# Mutating a nanobody at its interface with a Ner DNA-binding domain

The target, a bacterial Ner winged helix-turn-helix DNA-binding domain-containing protein, presents aromatic and aliphatic side chains bordered by charges and exposed backbone. A binder must cover the nonpolar surface while satisfying the polar groups around it. All structures and outcomes described here are computed, not measured.

Target sequence: MDKCQVVDIPSDLEKKREWIKYMLKIQGLSLAALGRKHKTSRQVVSTALYKPSPRWEHEIATALGMKPSEIWPERYDEEYEISLRHKEAS

Starting nanobody (VHH): QVQLAESGGGLVQPGGSLRLSCSASGGKFRINAMGWYRQAPGKQRELVASILLLRREKTNYADSVKGRFTISRDNVEKRVYLEMNNLKPEDTAVYYCNAFNAEGEYWGQGTQVTVSS

This is the structural model for those sequences.
């Protein structure tokens, strides 16, 4: 079975940033192109590579066909939120 | 270390077809993307077609080859293909397979495609 279900993303922050840029590039995109599409600068879009920026995380991830939590799992906690809601039910 | 091997190049008449193949082997990490670039004499290497191998496959093509070239992947083997139809003299170039994973970028040695009557 030849499937890419597990995505190996660099854990090193600089390598992850370069990985993201390359994955956009090979699709004919770029941080600058995403900025132009959304009428903003490359610098604004690139903020997501360095710190939490939910809108631009979404736009980058969508361009790659991924969820933001798959690229930046440390920034998202869906399971924790679900668990907290269950604990409050009493 | 990822090793890339291209095949399928050759000499073909205008309007003809060729199918390039690239197999990937080795490496510690899964391949995240593969693609085909080409370089004609005196010109810069340019992206021709690519396929992302993430959660979903996503393909991309240069404008100059849209509707004529198709990139695809073999479900059974770690292999990508470039089906080239309605070939034109301006498609003459060395075609390189390219792959990218968590550790970096890898290139094949290239295969010559020549379109001439």
């Amino acid at each position: 079975m030849d499937k890419c279900q597990v995505v190996d993303i660099p854990s090193d922050l600089e390598k992850k940033r370069e990985w993201i840029k390359y994955m956009l590039k090979i699709q004919g995109l770029s941080l600058a192109a995403l900025g132009r599409k959304h009428k903003t600068s490359r610098q604004v879009v690139s903020t997501a590579l360095y710190k939490p920026s939910p809108r631009w995380e979404h736009e980058i991830a969508t361009a790659l066909g991924m969820k933001p939590s798959e690229i930046w799992p440390e920034r998202y906690d869906e399971e924790y939120e679900i668990s907290l809601r269950h604990k409050e039910a009493s | 270390q990822v090793q890339l091997a291209e095949s399928g190049g050759g000499l073909v008449q205008p309007g003809g077809s060729l199918r390039l193949s690239c197999s990937a082997s080795g490496g510690k990490f899964r391949i995240n993307a593969m693609g085909w670039y080409r370089q004609a004499p005196g010109k810069q290497r340019e992206l021709v077609a690519s396929i992302l191998l993430l959660r979903r496959e996503k393909t991309n093509y240069a404008d100059s080859v849209k509707g004529r070239f198709t990139i695809s992947r073999d479900n059974v083997e770690k292999r990508v293909y470039l089906e080239m139809n309605n070939l034109k003299p301006e498609d003459t170039a060395v075609y390189y397979c390219n792959a990218f994973n968590a550790e970096g970028e890898y290139w094949g040695q290239g295969t010559q495609v020549t379109v001439s009557s």

Numbering is sequential along each chain. The site comprises the target's helical W19, Y22, M23, I26, Q27 and L64, with loop residues including V7 to P10 and M66. Every mutation is in the binder, and each candidate is built on and compared with the incumbent, the best design so far.

## R30Y/L54A

R30 in CDR1 touches target V6 and makes a backbone hydrogen bond to D8, while L54 in CDR2 contacts target V7, W19, L64 and M66. The candidate ranks lower, and no reliable complex is predicted. Alanine plausibly leaves a nonpolar patch uncovered, but the two mutations cannot be separated.

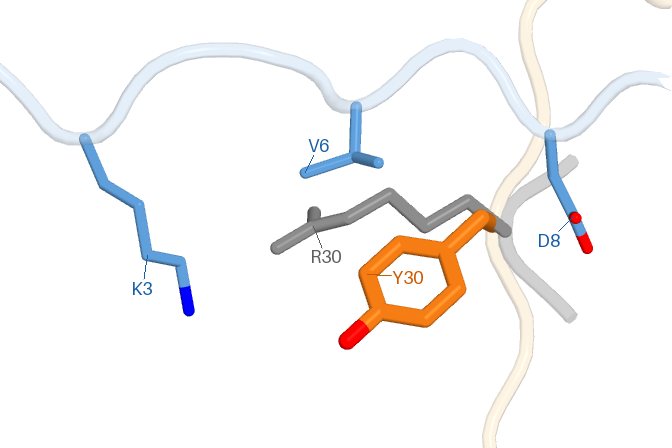
R30Y near target K3, V6 and D8, with the old side chain gray, the new one orange and target residues blue. Dashes in these pictures mark polar contacts in a single prediction; only those that persist from model to model count as bonds in the text.

## F100V

F100 in CDR3 lies against target W19, Y22 and M23. Valine here ranks far higher and is carried forward. V100 retains Y22 and M23 but leaves W19. Binder L47 and K58 now reach target Q27 and binder E105 pairs with target K25, while binder N98 loses its hydrogen bond to Y22. A smaller side chain may let the surrounding surface seat better.

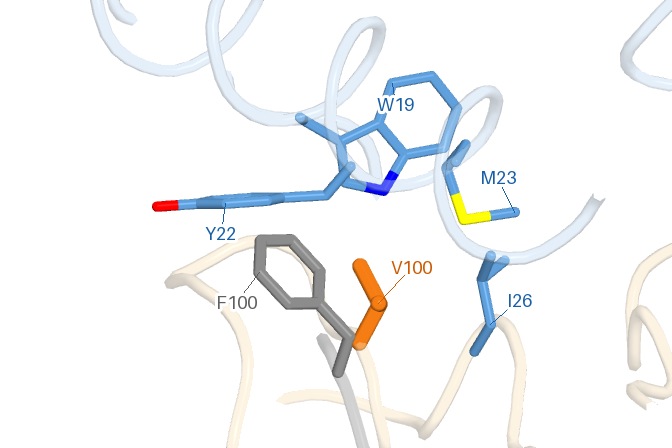
F100V with target W19, Y22, M23 and I26.

## F29Y

F29 in CDR1 rests on target D8. Adding a hydroxyl is predicted to be harmless but no help, so the incumbent stays. Y29 makes the same contact and no new hydrogen bond, suggesting that the hydroxyl goes unused.

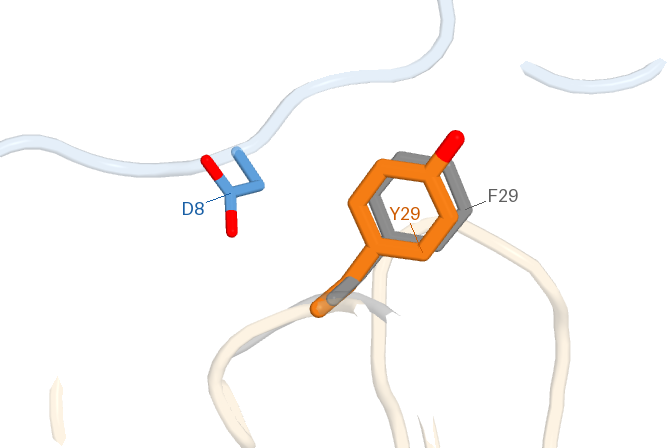
F29Y beside target D8.

## A33K

The methyl group of A33 in CDR1 meets target M23 and I26. Lysine is predicted to be very harmful, and the candidate has no dependable binding geometry. A long, charged side chain probably cannot fit against this close, nonpolar surface.

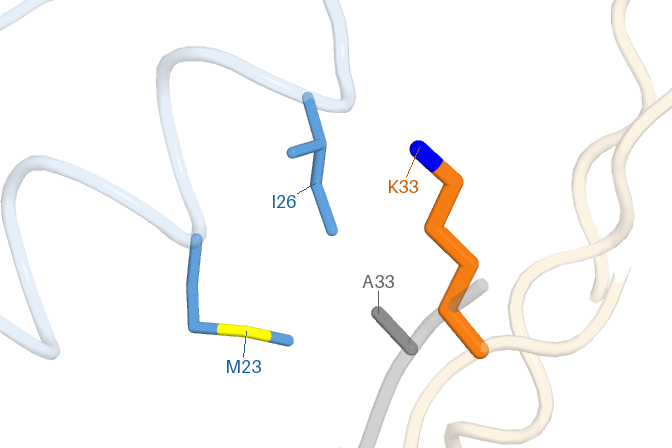
A33K with target M23 and I26.

## F29N/A33W/S50T/L54F

F29 touches target D8, A33 touches M23 and I26, and L54 touches V7, M23 and M66. S50 in CDR2 sits against target I26 and hydrogen-bonds to its backbone. The combination ranks far lower and cannot be placed with confidence. Crowding by W33 would fit the lysine result, though any of the mutations could contribute.

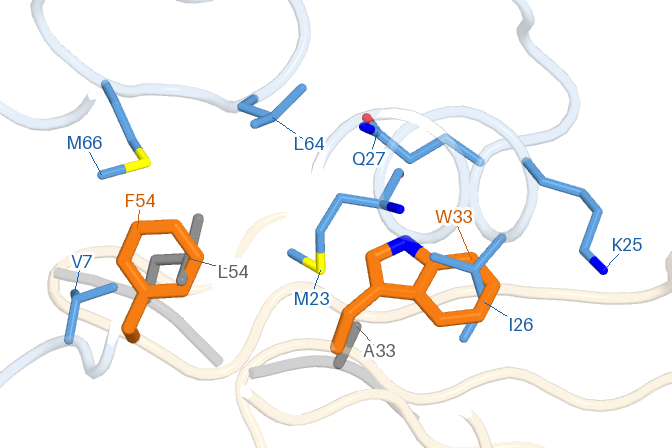
L54F and A33W, laid onto the earlier design's pose, with target V7, M23, I26 and M66.

## L54Y/K58R

L54 covers target V7, M23 and M66, and K58 in CDR2 hydrogen-bonds to target Q27 and the A63 backbone. This pair is predicted to be helpful and becomes the incumbent. Y54 keeps the nonpolar contacts and adds a hydrogen bond to the target's L64 backbone. R58 keeps lysine's partners and adds the T62 backbone, although binder R55 loses its salt bridge to target E70. Both new side chains seem suited to exposed carbonyls near a helix end, and neither can be credited alone.

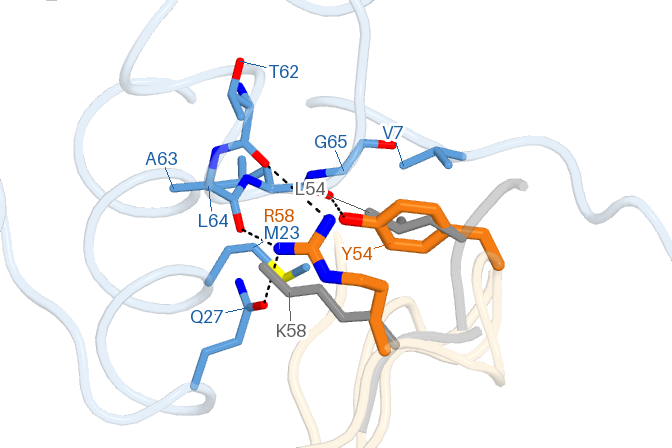
L54Y and K58R with target V7, M23, Q27, T62, A63 and L64.

## I31L/S50V/L52I/Y54F

I31 in CDR1 has no consistent partner. In CDR2, S50 and Y54 hydrogen-bond to the backbones of target I26 and L64, respectively, and L52 touches Q27. The candidate ranks level with the incumbent and is not adopted. Both hydrogen bonds disappear, as do binder A33's contacts, but V50 and F54 preserve their nonpolar contacts and I52 adds target I26. Hydrogen bonds gained by binder N32, Y37 and R55 may compensate.

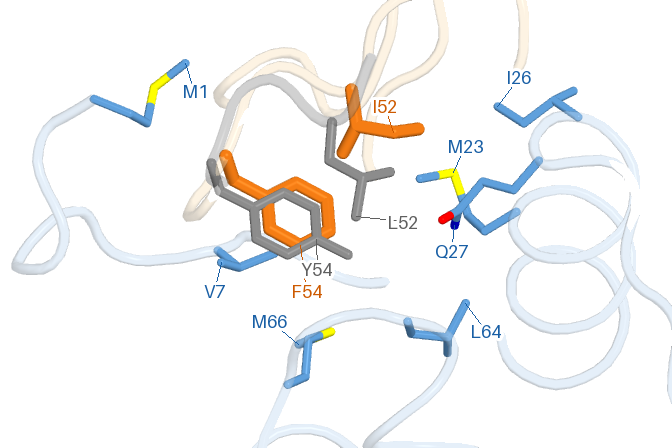
Y54F and L52I with target V7, M23, I26, Q27 and M66.

## A33Y/R55T/N98R/A102L

A33 contacts target M23 and I26, and A102 in CDR3 lies along target D8, I9 and P10. R55 and N98 only graze target G65 and I26, respectively. Together the mutations are predicted to be very harmful, leaving no credible docked structure. Enlarging position 33 is again a suspect, although L102 could also crowd the target's loop.

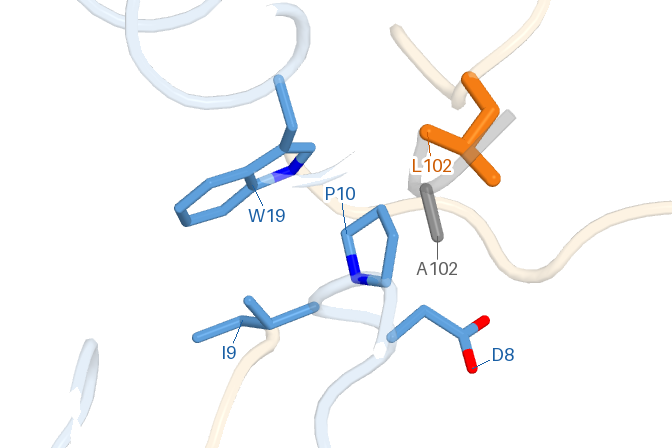
A102L with target D8, I9, P10 and W19.

## F29H/R30S/R56N/V100I

F29 touches target D8, while R30 touches V6 and holds D8 through a salt bridge and a backbone hydrogen bond. R56 in CDR2 has no regular partner, and V100 contacts target Y22, M23 and I26. The candidate ranks higher and takes over as incumbent.

H29 adds a hydrogen bond to D8, S30 keeps only the backbone bond, N56 remains unengaged, and I100 retains valine's partners. Binder N32 and R55 gain hydrogen bonds to the backbones of target D8 and Q5, and R55 regains E70. Better polar pairing or fuller packing by isoleucine could explain the gain, but no mutation is isolated.

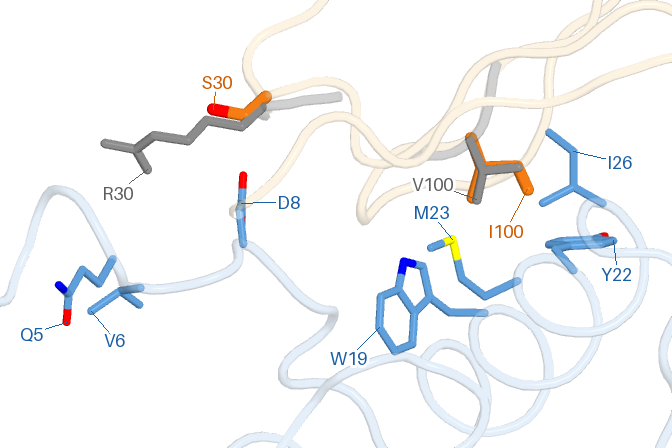
V100I and R30S with target V6, D8, Y22, M23 and I26.

## N32W/N101L

N32 in CDR1 contacts target W19 and M23 and hydrogen-bonds to W19 and the D8 backbone. N101 in CDR3 only brushes W19. The pair ranks far lower. W32 spreads onto target D8, I9 and M66 but loses the bond to W19, while L101 stays marginal. Binder A102 and E103 lose target I9 and K15, suggesting that added bulk displaces CDR3.

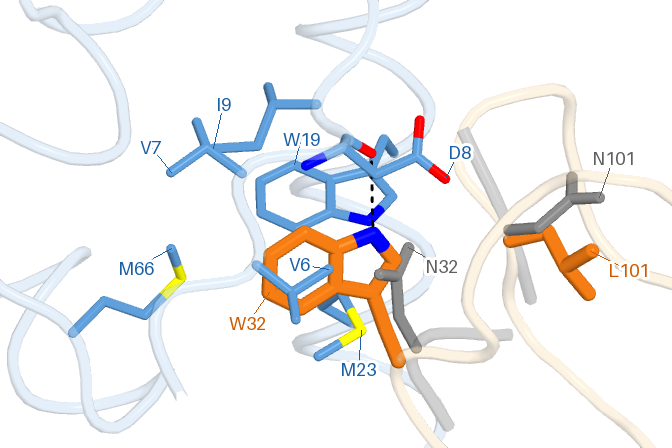
N32W and N101L with target D8, I9, W19, M23 and M66.

## N32T

This candidate changes only N32, the partner of target D8, W19 and M23. Threonine is predicted to be harmless, and the incumbent stands. T32 gives up the D8 backbone bond but keeps the hydrogen bond to W19 and the contacts with W19 and M23. A compact polar residue appears sufficient.

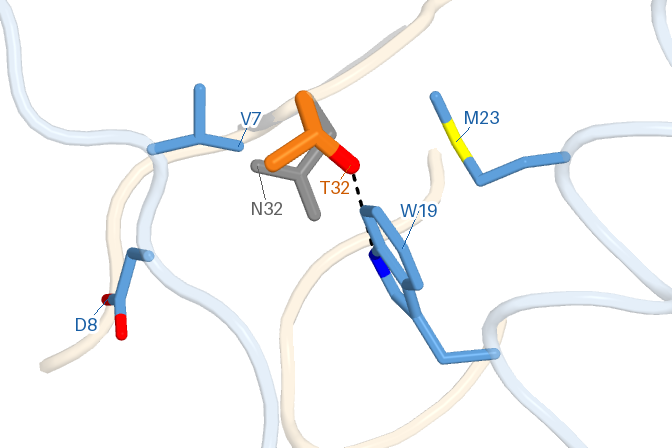
N32T with target D8, W19 and M23.

## A102W/G104M

A102 lies along target D8 to P10, and G104 in CDR3 skims target Y22. Enlarging both is predicted to be very harmful. W102 keeps those contacts and even hydrogen-bonds to the I9 backbone, while M104 finds no lasting partner. Binder N32 and R58 lose bonds to target D8 and Q27. The interface may be shifted, or CDR3 may need glycine's flexibility.

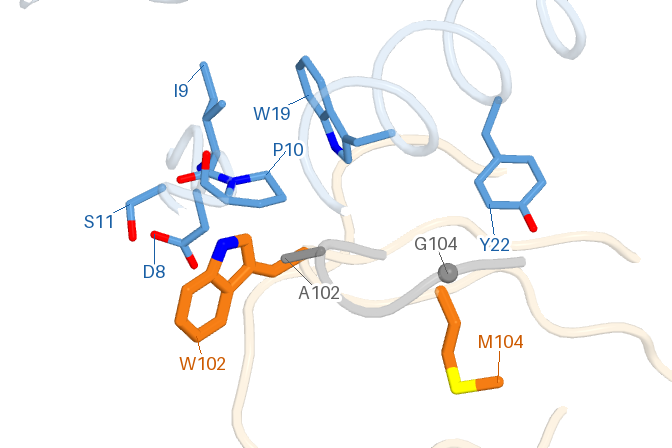
A102W and G104M with target D8, I9, P10 and Y22.

## S50L/E103L

S50 touches target I26 and hydrogen-bonds to its backbone, and E103 in CDR3 forms a salt bridge with target K15. The candidate falls far lower in rank. Both polar interactions vanish, and although L50 still touches I26, binder A33 loses M23 and I26, and N32 loses M23. Leucine at 50 may hold CDR1 away from the helix, and the lost charge pair may add to the cost.

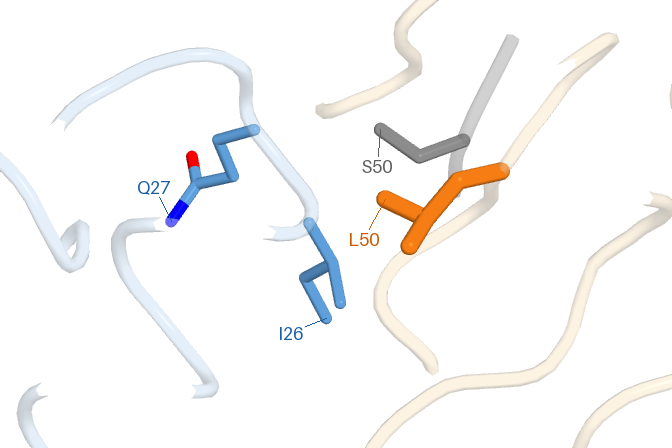
S50L with target I26 and Q27.

## Y54E

Y54 covers target V7, M23 and M66 and hydrogen-bonds to the L64 backbone. Glutamate ranks lower. E54 keeps V7 and finds a hydrogen bond to the D8 backbone, but abandons M23, M66 and L64. A carboxylate is probably a poor cover for the two methionines.

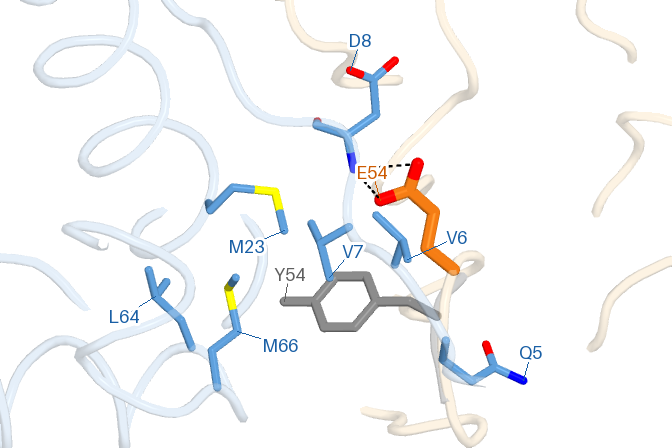
Y54E with target V7, D8, M23, L64 and M66.

## R55M

R55 in CDR2 forms a salt bridge with target E70 and a hydrogen bond to the Q5 backbone. Methionine leaves the rank essentially unchanged and is not retained. M55 trades both interactions for contact with target G65, while binder E105 regains target K25. The arginine's interactions may be worth little, or their loss may be offset.

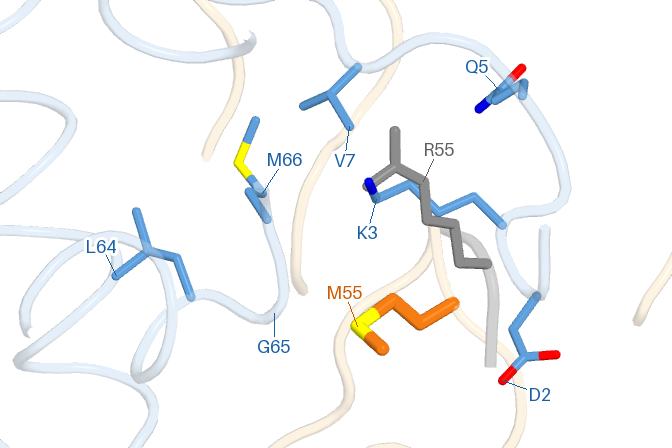
R55M with target Q5, V7, G65 and M66.

## H29F/N32Q/Y54L/I100F

H29 hydrogen-bonds to target D8, and N32 engages D8, W19 and M23. Y54 spans target V7, M23, L64 and M66, and I100 meets Y22, M23 and I26. This set is predicted to be very harmful. F29 disengages, L54 retains only V7, and F100 exchanges I26 for W19, while Q32 keeps asparagine's hydrogen bonds. Given the earlier F100V result, restoring phenylalanine at 100 is a likely contributor.

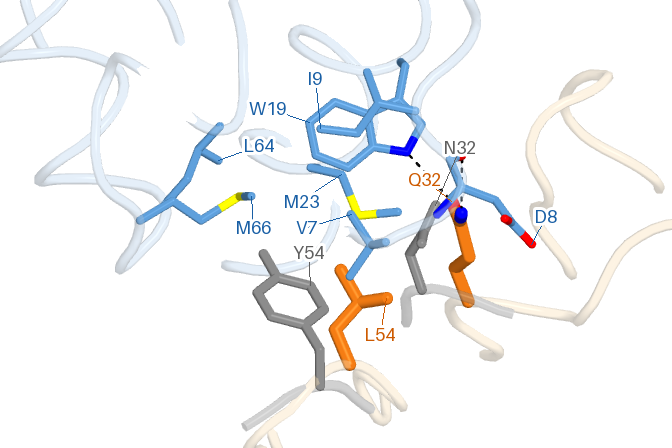
N32Q and Y54L with target V7, D8, W19, M23 and M66.

## G35P/Y54F/N98R/E105D

G35 in CDR1 and N98 make only glancing contact with target I26. Y54 covers target V7, M23 and M66 and bonds to L64, and E105 in CDR3 rests against target Y22. The candidate ranks lower. P35 stays marginal, F54 swaps M23 for W19 and loses the L64 bond, R98 hydrogen-bonds to Y22, and D105 hardly reaches it. Proline may strain the binder's strand, but the contacts single out no cause.

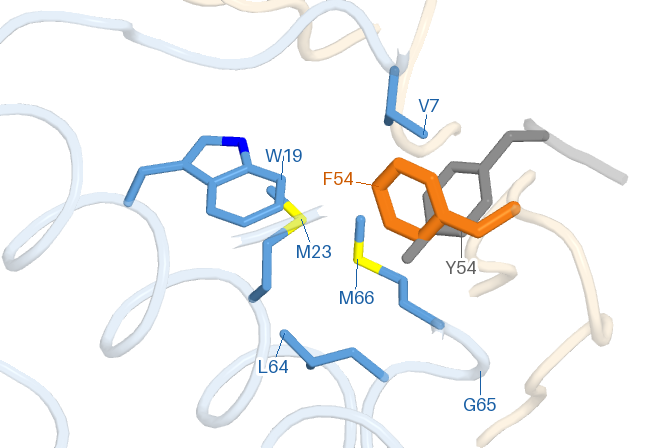
Y54F with target V7, W19, M23, L64 and M66.

## S50L

S50, which touches target I26 and bonds to its backbone, is here mutated alone. Leucine is predicted to be very harmful even with binder E103 intact. L50 keeps the I26 contact without the hydrogen bond, and binder N32 and A33 again lose nonpolar contacts. The V50 candidate also lacked that bond and A33's contacts yet held its rank, so leucine's greater size is the likelier problem.

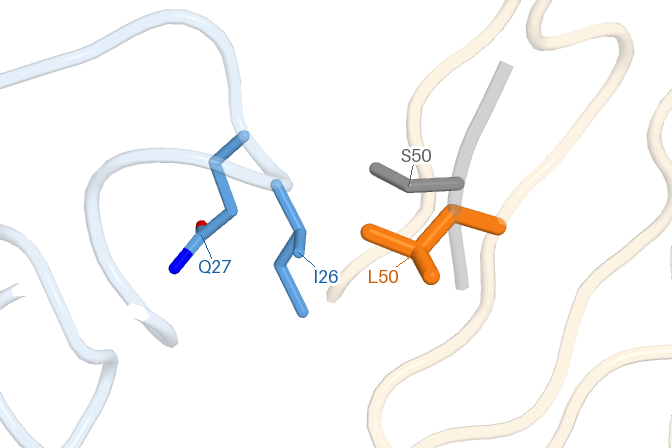
S50L with target I26 and Q27.

## The resulting design

The best design is the incumbent established by F29H/R30S/R56N/V100I. It differs from the start by F29H/R30S/L54Y/R56N/K58R/F100I, ranks far higher, and has a confidently predicted interface.

Final sequence: QVQLAESGGGLVQPGGSLRLSCSASGGKHSINAMGWYRQAPGKQRELVASILLYRNERTNYADSVKGRFTISRDNVEKRVYLEMNNLKPEDTAVYYCNAINAEGEYWGQGTQVTVSS

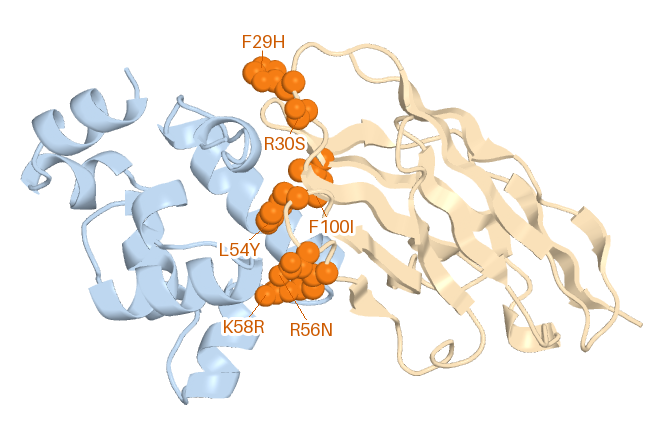
The whole final complex, with the target pale blue, the binder pale orange and side chains that differ from the start as orange spheres.

## What the predictions favor

Against target W19, Y22, M23 and I26, the predictions favor close-fitting, modest side chains. Binder position 100 prefers valine or isoleucine to phenylalanine, position 33 favors alanine, and position 32 accepts asparagine or threonine, both hydrogen-bonding to W19. Position 50 suits serine, with valine tolerated in combination.

The target's V7, M23 and M66 patch favors an aromatic residue at binder position 54, where tyrosine also reaches the L64 backbone. Around the edge, the best design uses H29 and the S30 backbone for target D8, R58 for Q27 and the A63 backbone, and A102 for the D8 to P10 loop, though their individual contributions remain uncertain. The salt bridge from binder R55 appears dispensable.

The clearest mutations to avoid are A33K, S50L and, less severely, Y54E. Aromatics at 33 and large residues at 32 or 102 are also suspect, although they appear only in combinations. At this site, additional contacts from a bulkier side chain are no assurance of stronger predicted binding.